Q: The target is a Bacteroides Fic family protein, or one domain of it: MVEKEHLSTTQVENLIAVIGENTYSVTEMMEKLQLNNRRYFTKEYLKIAVTEGQVEPIYPESPNHPRQKYRLTDKGKGLLQ
The starting binder is a nanobody: QVKLEESGGGLVQAGGSLRLSCAASERTVSKYAMAWFRQAPGAEREFVAVIRWNLGLTYYADSVKGRFTISRDNAKVTVYLQMNNLKREDTAVYFCAVKNRNSLLVRNRKFLYWGQGTQVTVSS

The two are predicted to dock like this:
């Protein structure tokens, strides 16, 4: 039996699932999750997933890049079906 | 304790449609996510689709995206799988299950309850 200790919140798990093999903007991720509060999404989903190494920005050296998008890391992809 | 009862399986021609139902005996399942799996003869059980009761967010296996739709009815405590444009490869016993988390990920998960399964056979 290979259930690991809890690594992520249900919010982060759902973010990983909706990103999948895609590269999405914040707006696109929020649409997939049916969220309308950007501050809440950033705090409870995105920042945690990036800090846990499961999601990464495509412009890591420019955090506020106007065309920033996000994708799963190899670690994050390991959690997909 | 919680009973899941699948129905709606049967024989259908390729290109056809079926709608599977999974009725839960207890409303407590609505705190979690529910999923459909399938198992073809000689194969391992594979994930098909999952839905969170809260908000109704869904996730699908690549092999069924665009053809299958998972949905739920809160009043009937029932989850559905609408299967369109069926292919021979969709032939399997279909099971519903209740996840122990309100999460769309199924890989690192436990399922609390399983249905008995319903046979779907797609003929050419």
């Amino acid at each position: 039996m290979v259930e690991k200790e809890h690594l992520s919140t249900t919010q982060v798990e759902n973010l990983i699932a909706v990103i999948g093999e895609n590269t999405y903007s914040v707006t696109e991720m929020m649409e997939k999750l049916q969220l309308n509060n950007r501050r809440y999404f950033t705090k409870e989903y995105l920042k945690i997933a990036v800090t846990e190494g499961q999601v990464e920005p495509i412009y890591p050296e420019s955090p506020n890049h106007p065309r920033q998008k996000y994708r799963l890391t190899d670690k994050g992809k390991g959690l997909l079906q | 304790q919680v009973k899941l009862e699948e129905s709606g399986g049967g024989l259908v021609q390729a290109g056809g449609s079926l709608r599977l139902s999974c009725a839960a005996s207890e409303r407590t399942v609505s705190k979690y996510a529910m999923a459909w799996f399938r198992q073809a003869p000689g194969a391992e059980r594979e994930f098909v689709a999952v839905i969170r009761w809260n908000l109704g967010l869904t996730y699908y296996a690549d092999s069924v995206k665009g053809r299958f739709t998972i949905s739920r009815d809160n009043a009937k405590v029932t989850v559905y799988l609408q299967m369109n444009n069926l292919k021979r490869e969709d032939t399997a016993v279909y099971f519903c299950a209740v996840k122990n988390r309100n999460s769309l990920l199924v890989r690192n998960r436990k399922f609390l309850y399983w249905g008995q399964g319903t046979q779907v056979t797609v003929s050419s």
Where is the site?

A: Numbering each chain sequentially, it spans target helix residues T10, E13, N14, I16, A17, K32, L33 and G78 to L80, plus loop residues E5, H6, S8, T9, Q34 and Q81. All structures and outcomes here are computed, so experiments might disagree.

Q: My colleague thinks R101Y+L104I, in CDR3, binds more poorly than the start. Is that true?

A: Yes, predicted binding is weaker. Neither design has a reliable pose, so contacts cannot say why. The start remains the parent, the best design so far.

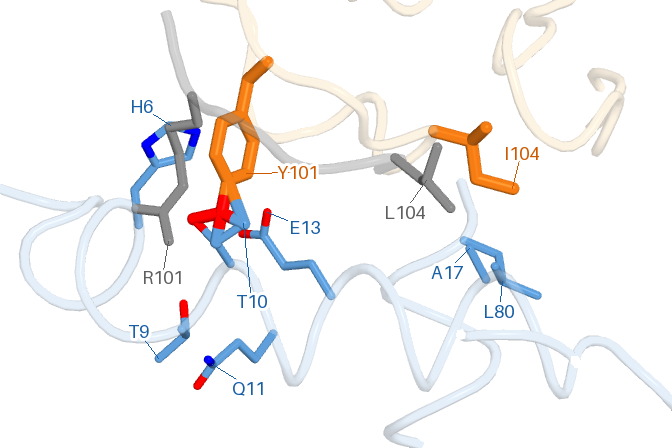
R101Y+L104I near target T10, E13 and A17, with old side chains gray, new ones orange and target residues blue. Dashes in these pictures mark polar contacts in a single prediction; the description keeps to bonds found in a majority of the models.

Q: Should R101K alone be considered a downgrade?

A: Yes, a predicted downgrade. Lysine keeps the positive charge, but the pose is still too uncertain to interpret.

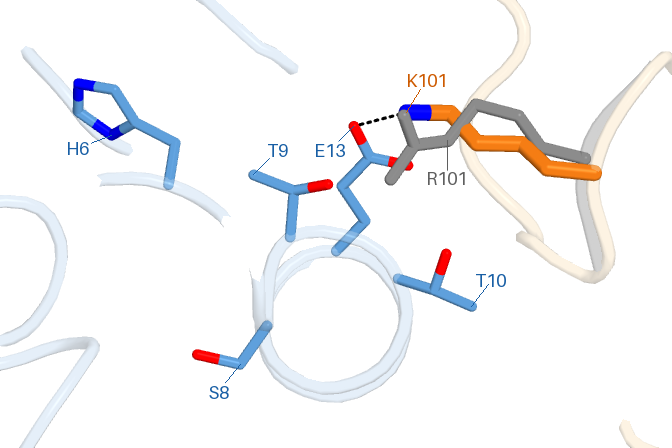
R101K near target S8, T10 and E13.

Q: Would G56A+V106P+K110L, spanning CDR2 and CDR3, strengthen binding?

A: Yes, predicted binding strengthens, and this becomes the parent. A pose emerges: P106 rests against target L80, L110 grazes target L7, and A56 has no lasting contact. Proline may stiffen CDR3, but no edit is isolated.

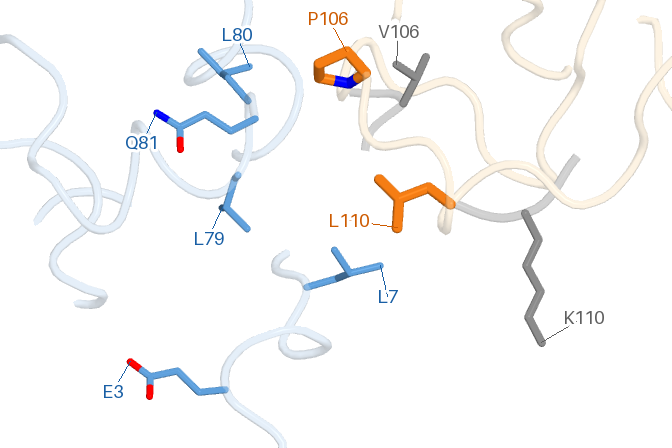
V106P+K110L near target L7 and L80.

Q: L57, in CDR2, lies against target L33 and Q34. Is it true that L57A binds more poorly?

A: Yes, in the prediction. Alanine loses both contacts, probably because a methyl group cannot reach the surface leucine covers.

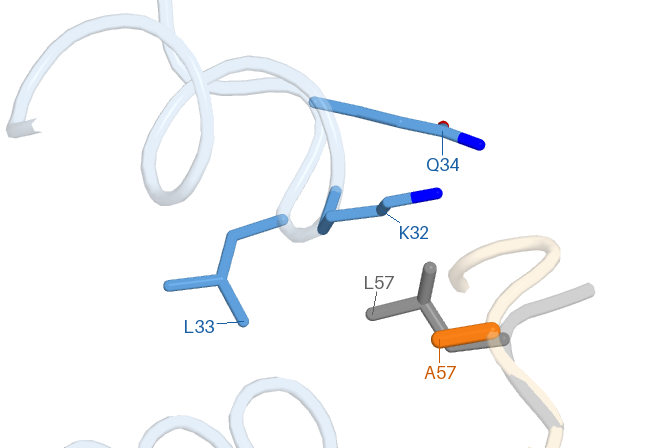
L57A near target K32, L33 and Q34.

Q: The backbone of L55, also in CDR2, hydrogen-bonds to target Q34. Is L55G a downgrade?

A: No, a lateral move in the model, so the parent stays. G55 loses contact, but binder A56 takes over the bond. Binder R52 leaves target N14, while binder R107 gains target E5 and G78. These shifts may cancel out.

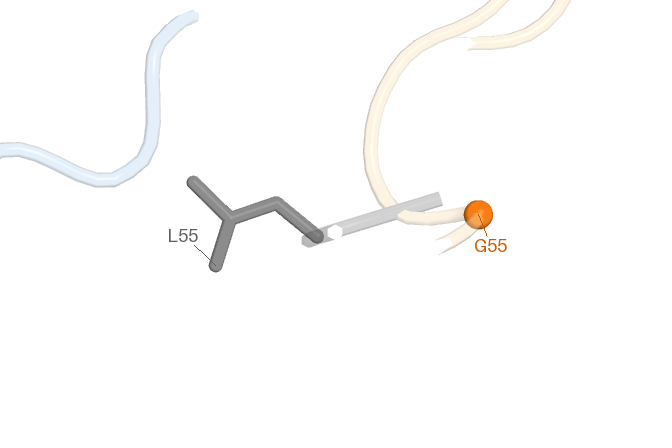
L55G, with the old binder laid onto the new pose and no target residue close enough to draw.

Q: L104 touches target A17, and its backbone bonds to target N14. Would L104F bind more strongly?

A: No, predicted binding weakens sharply, and the pose becomes uncertain. The ring may be too bulky to sit against this helix.

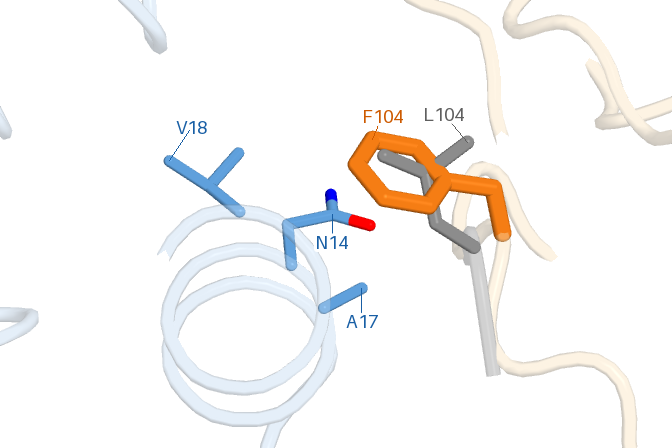
L104F near target N14, A17 and V18.

Q: L55K+L104S replaces the leucines at target Q34 and at target N14 and A17. Does it bind more poorly, as my colleague suspects?

A: Yes, far more poorly in the model, with no settled pose. Serine may give up needed hydrophobic packing, though the lysine could also contribute.

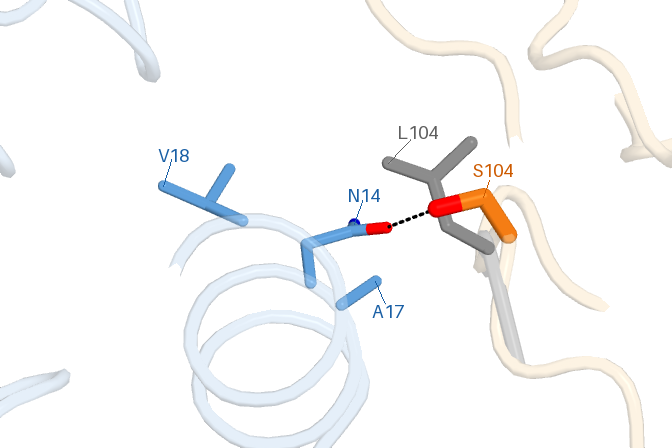
L104S near target N14, A17 and V18.

Q: S103, in CDR3, touches and hydrogen-bonds to target E13. Should S103Y count as a downgrade?

A: Yes, a large predicted downgrade, without a reliable pose. Tyrosine keeps a hydroxyl, but probably holds it too far out for a space that suits serine.

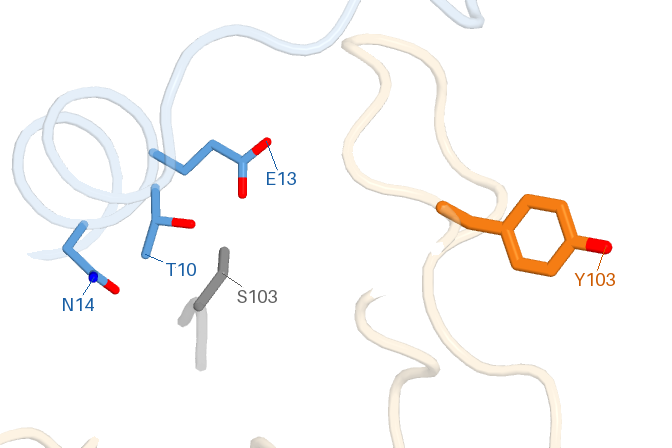
S103Y laid onto the parent's pose, near target T10, E13 and N14.

Q: If the binder carried L55Q+L104Y, again facing target Q34, N14 and A17, would binding strengthen?

A: No, it is expected to weaken greatly, and no clear pose forms. Every replacement of L104 so far comes with a loss, suggesting that leucine's shape matters, although only L104F isolates the position.

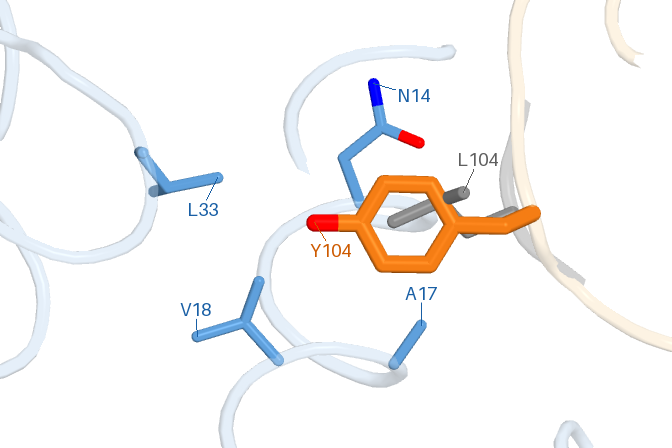
L104Y near target N14, A17, V18 and L33.

Q: N108, in CDR3, has no lasting target contact. Is N108Q a poorer binder?

A: No, it is predicted to bind more strongly and becomes the parent. Q108 has no stable partner on the target either, so contacts leave the gain unexplained.

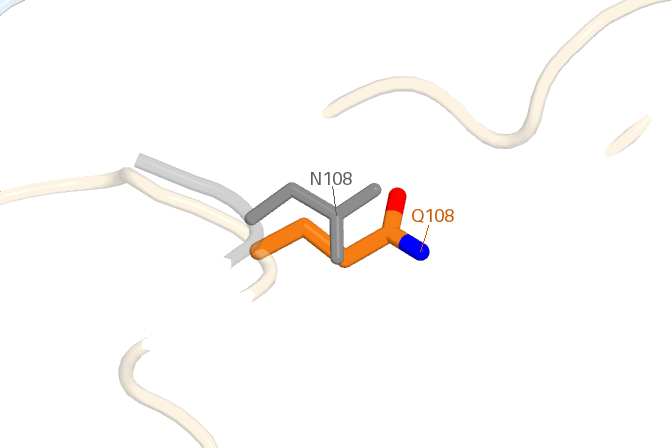
N108Q, with no target residue close enough to draw.

Q: R101 bonds to the target's S8 backbone and forms a salt bridge with its E13, while L105 lies against target E13 and L79. Is R101N+L105Y a downgrade?

A: Yes, a severe one in the model, leaving the pose unresolved. Neutral asparagine cannot form the salt bridge and tyrosine may crowd the site, so either could be responsible.

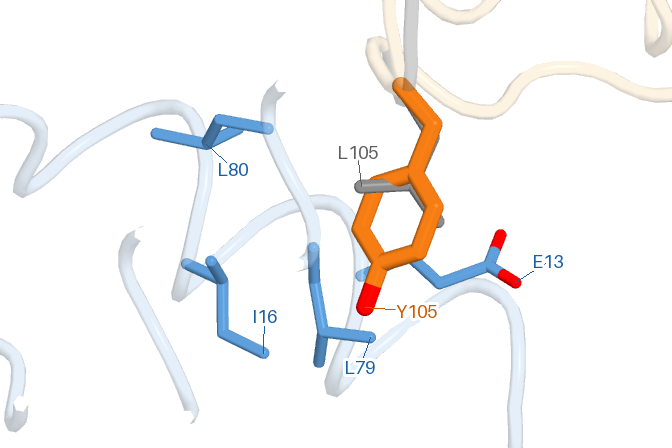
L105Y near target E13, I16, L79 and L80.

Q: R101K+N102D changes that same arginine and its neighbor, whose backbone bonds to target N14. Would binding get stronger?

A: Yes, computed binding improves, making this the parent. K101 keeps both of arginine's interactions and also presses against target E13. D102 keeps the backbone bond, while binder L55 loses its bond to target Q34. Since R101K alone hurts the starting design, the gain may depend on D102 or the intervening edits.

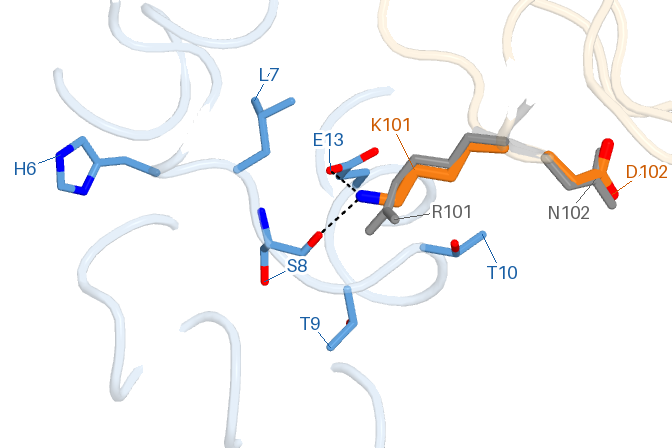
R101K+N102D near target S8, T10 and E13.

Q: L57 meets target L33 and Q34, K101 meets target S8 and E13, and R107, in CDR3, meets target L79 and Q81. My colleague expects L57A+K101R+R107K to bind more poorly. Does it?

A: Yes, far more poorly in the prediction. R101 adds a hydrogen bond to target T10, and K107 adds a salt bridge to target E5 and a bond to target G78. However, A57 loses its contacts and binder Y59 leaves target A17. Lost CDR2 packing may outweigh the polar gains, consistent with L57A alone.

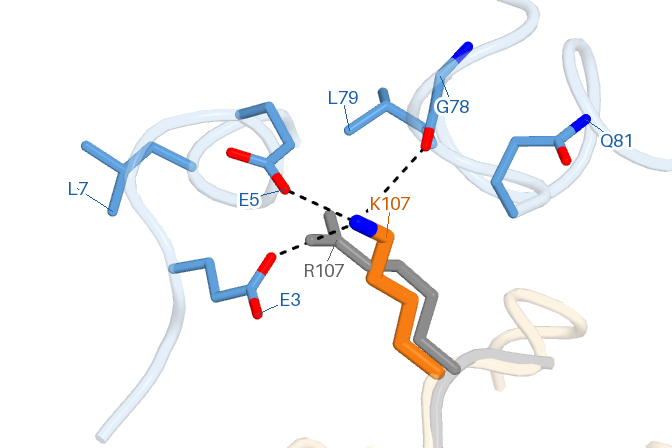
R107K near target E5, G78, L79 and Q81.

Q: S103, L104 and R107 together engage target E13, N14, A17, L79 and Q81. Is S103F+L104F+R107Y a step down?

A: Yes, a steep predicted drop, with no dependable pose. The edits are not separated, but rings at 103 and 104 each hurt on their own, so crowding is plausible.

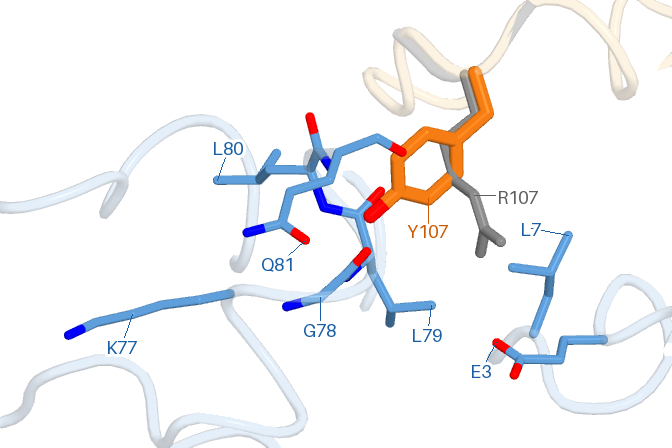
R107Y laid onto the parent's pose, near target G78, L79 and Q81.

Q: Would L105Y alone, replacing the leucine against target E13 and L79, strengthen binding?

A: No, modelled binding weakens greatly. Tyrosine keeps those contacts, reaches target H6 and L7, and bonds to the target's L79 backbone. Yet binder L57, K101 and R107 lose packing against target Q34, E13 and L79, respectively. The ring may gain its contacts by displacing the rest of the interface.

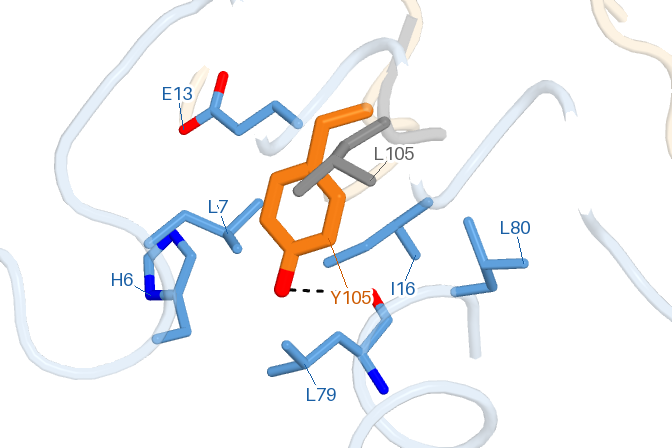
L105Y near target H6, L7, E13 and L79.

Q: Is it true that L57W, at the contact with target L33 and Q34, binds more poorly?

A: Yes, the predicted loss is large. Tryptophan only brushes target V18 and K32, while binder Y59 and K101 lose packing against target A17 and E13. With alanine also unfavorable, this position seems to need a medium-sized side chain.

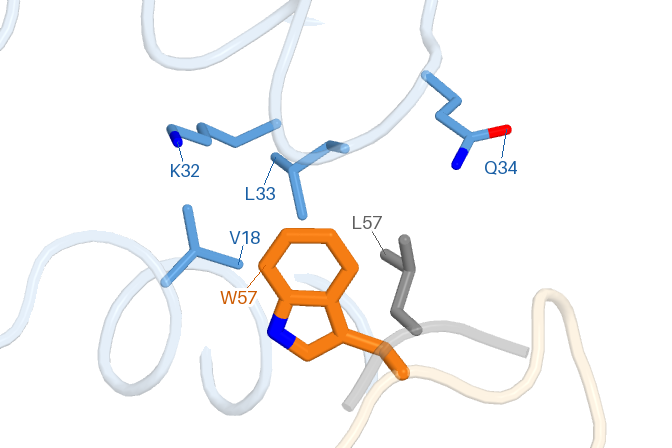
L57W near target V18, K32, L33 and Q34.

Q: L105 and P106 cover target E13, L79 and L80. Should L105Y+P106S be considered a downgrade?

A: Yes, a major predicted downgrade, and the pose is uncertain. L105Y alone could account for it, so the cost of losing proline is unclear.

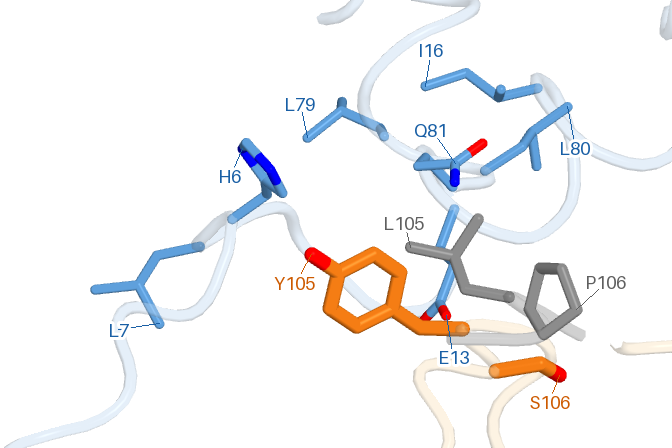
L105Y+P106S near target E13, L79 and L80.

Q: In CDR2, R52 rests against target N14 and L55 against target Q34. Would R52N+L55G bind more strongly?

A: Yes, predicted binding strengthens, and both edits are kept. Neither new residue holds a target contact, but the backbone of binder A56 bonds to target Q34, and binder L57 and L104 close in on target N14. Binder L57 and K101 give up packing against target Q34 and E13. Smaller side chains may let their neighbors settle. L55G alone is neutral in an earlier parent, which hints at R52N or the combination.

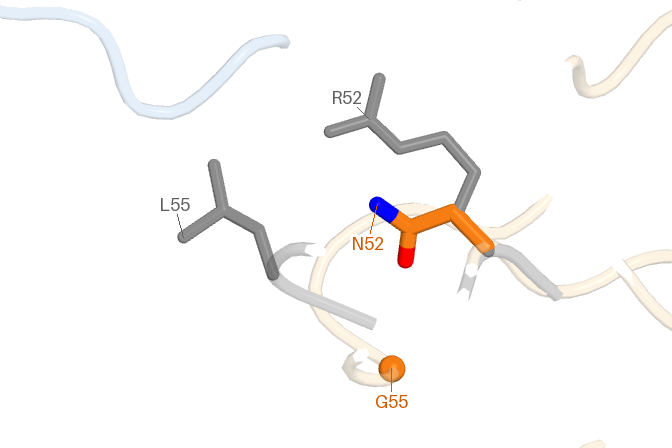
R52N+L55G, with the old binder laid onto the new pose and no target residue close enough to draw.

Q: Which design is best overall?

A: That one, carrying R52N+L55G+G56A+R101K+N102D+V106P+N108Q+K110L. It has a confidently modelled interface and is predicted to bind far better than the start: QVKLEESGGGLVQAGGSLRLSCAASERTVSKYAMAWFRQAPGAEREFVAVINWNGALTYYADSVKGRFTISRDNAKVTVYLQMNNLKREDTAVYFCAVKNKDSLLPRQRLFLYWGQGTQVTVSS

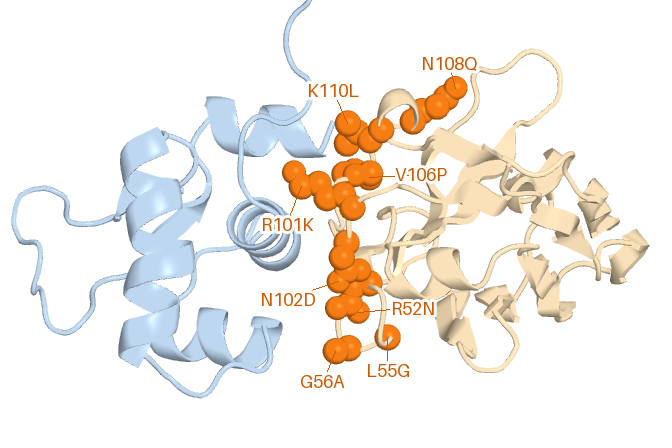
The final complex, with the target pale blue, the binder pale orange and side chains that differ from the start as orange spheres.

Q: What does this target want from a binder?

A: The predictions favor a CDR3 fitted closely around target E13 and N14. A positive charge at binder 101 and a small hydroxyl at 103 engage the glutamate, while the backbones of 102 and 104 bond to the asparagine. Binder L104, L105 and P106 supply compact hydrophobic packing against target A17, L79 and L80, respectively. Binder R107 pairs with target E5 and bonds to the target backbone at G78 and Q81.

In CDR2, they favor leucine at 57 against target N14 and L33, with Y59 covering target A17 and L80, and smaller residues at 52 and 55 together. They disfavor shrinking binder L57 to alanine or placing aromatic rings at 57, 103, 104 or 105, even when a ring adds contacts of its own.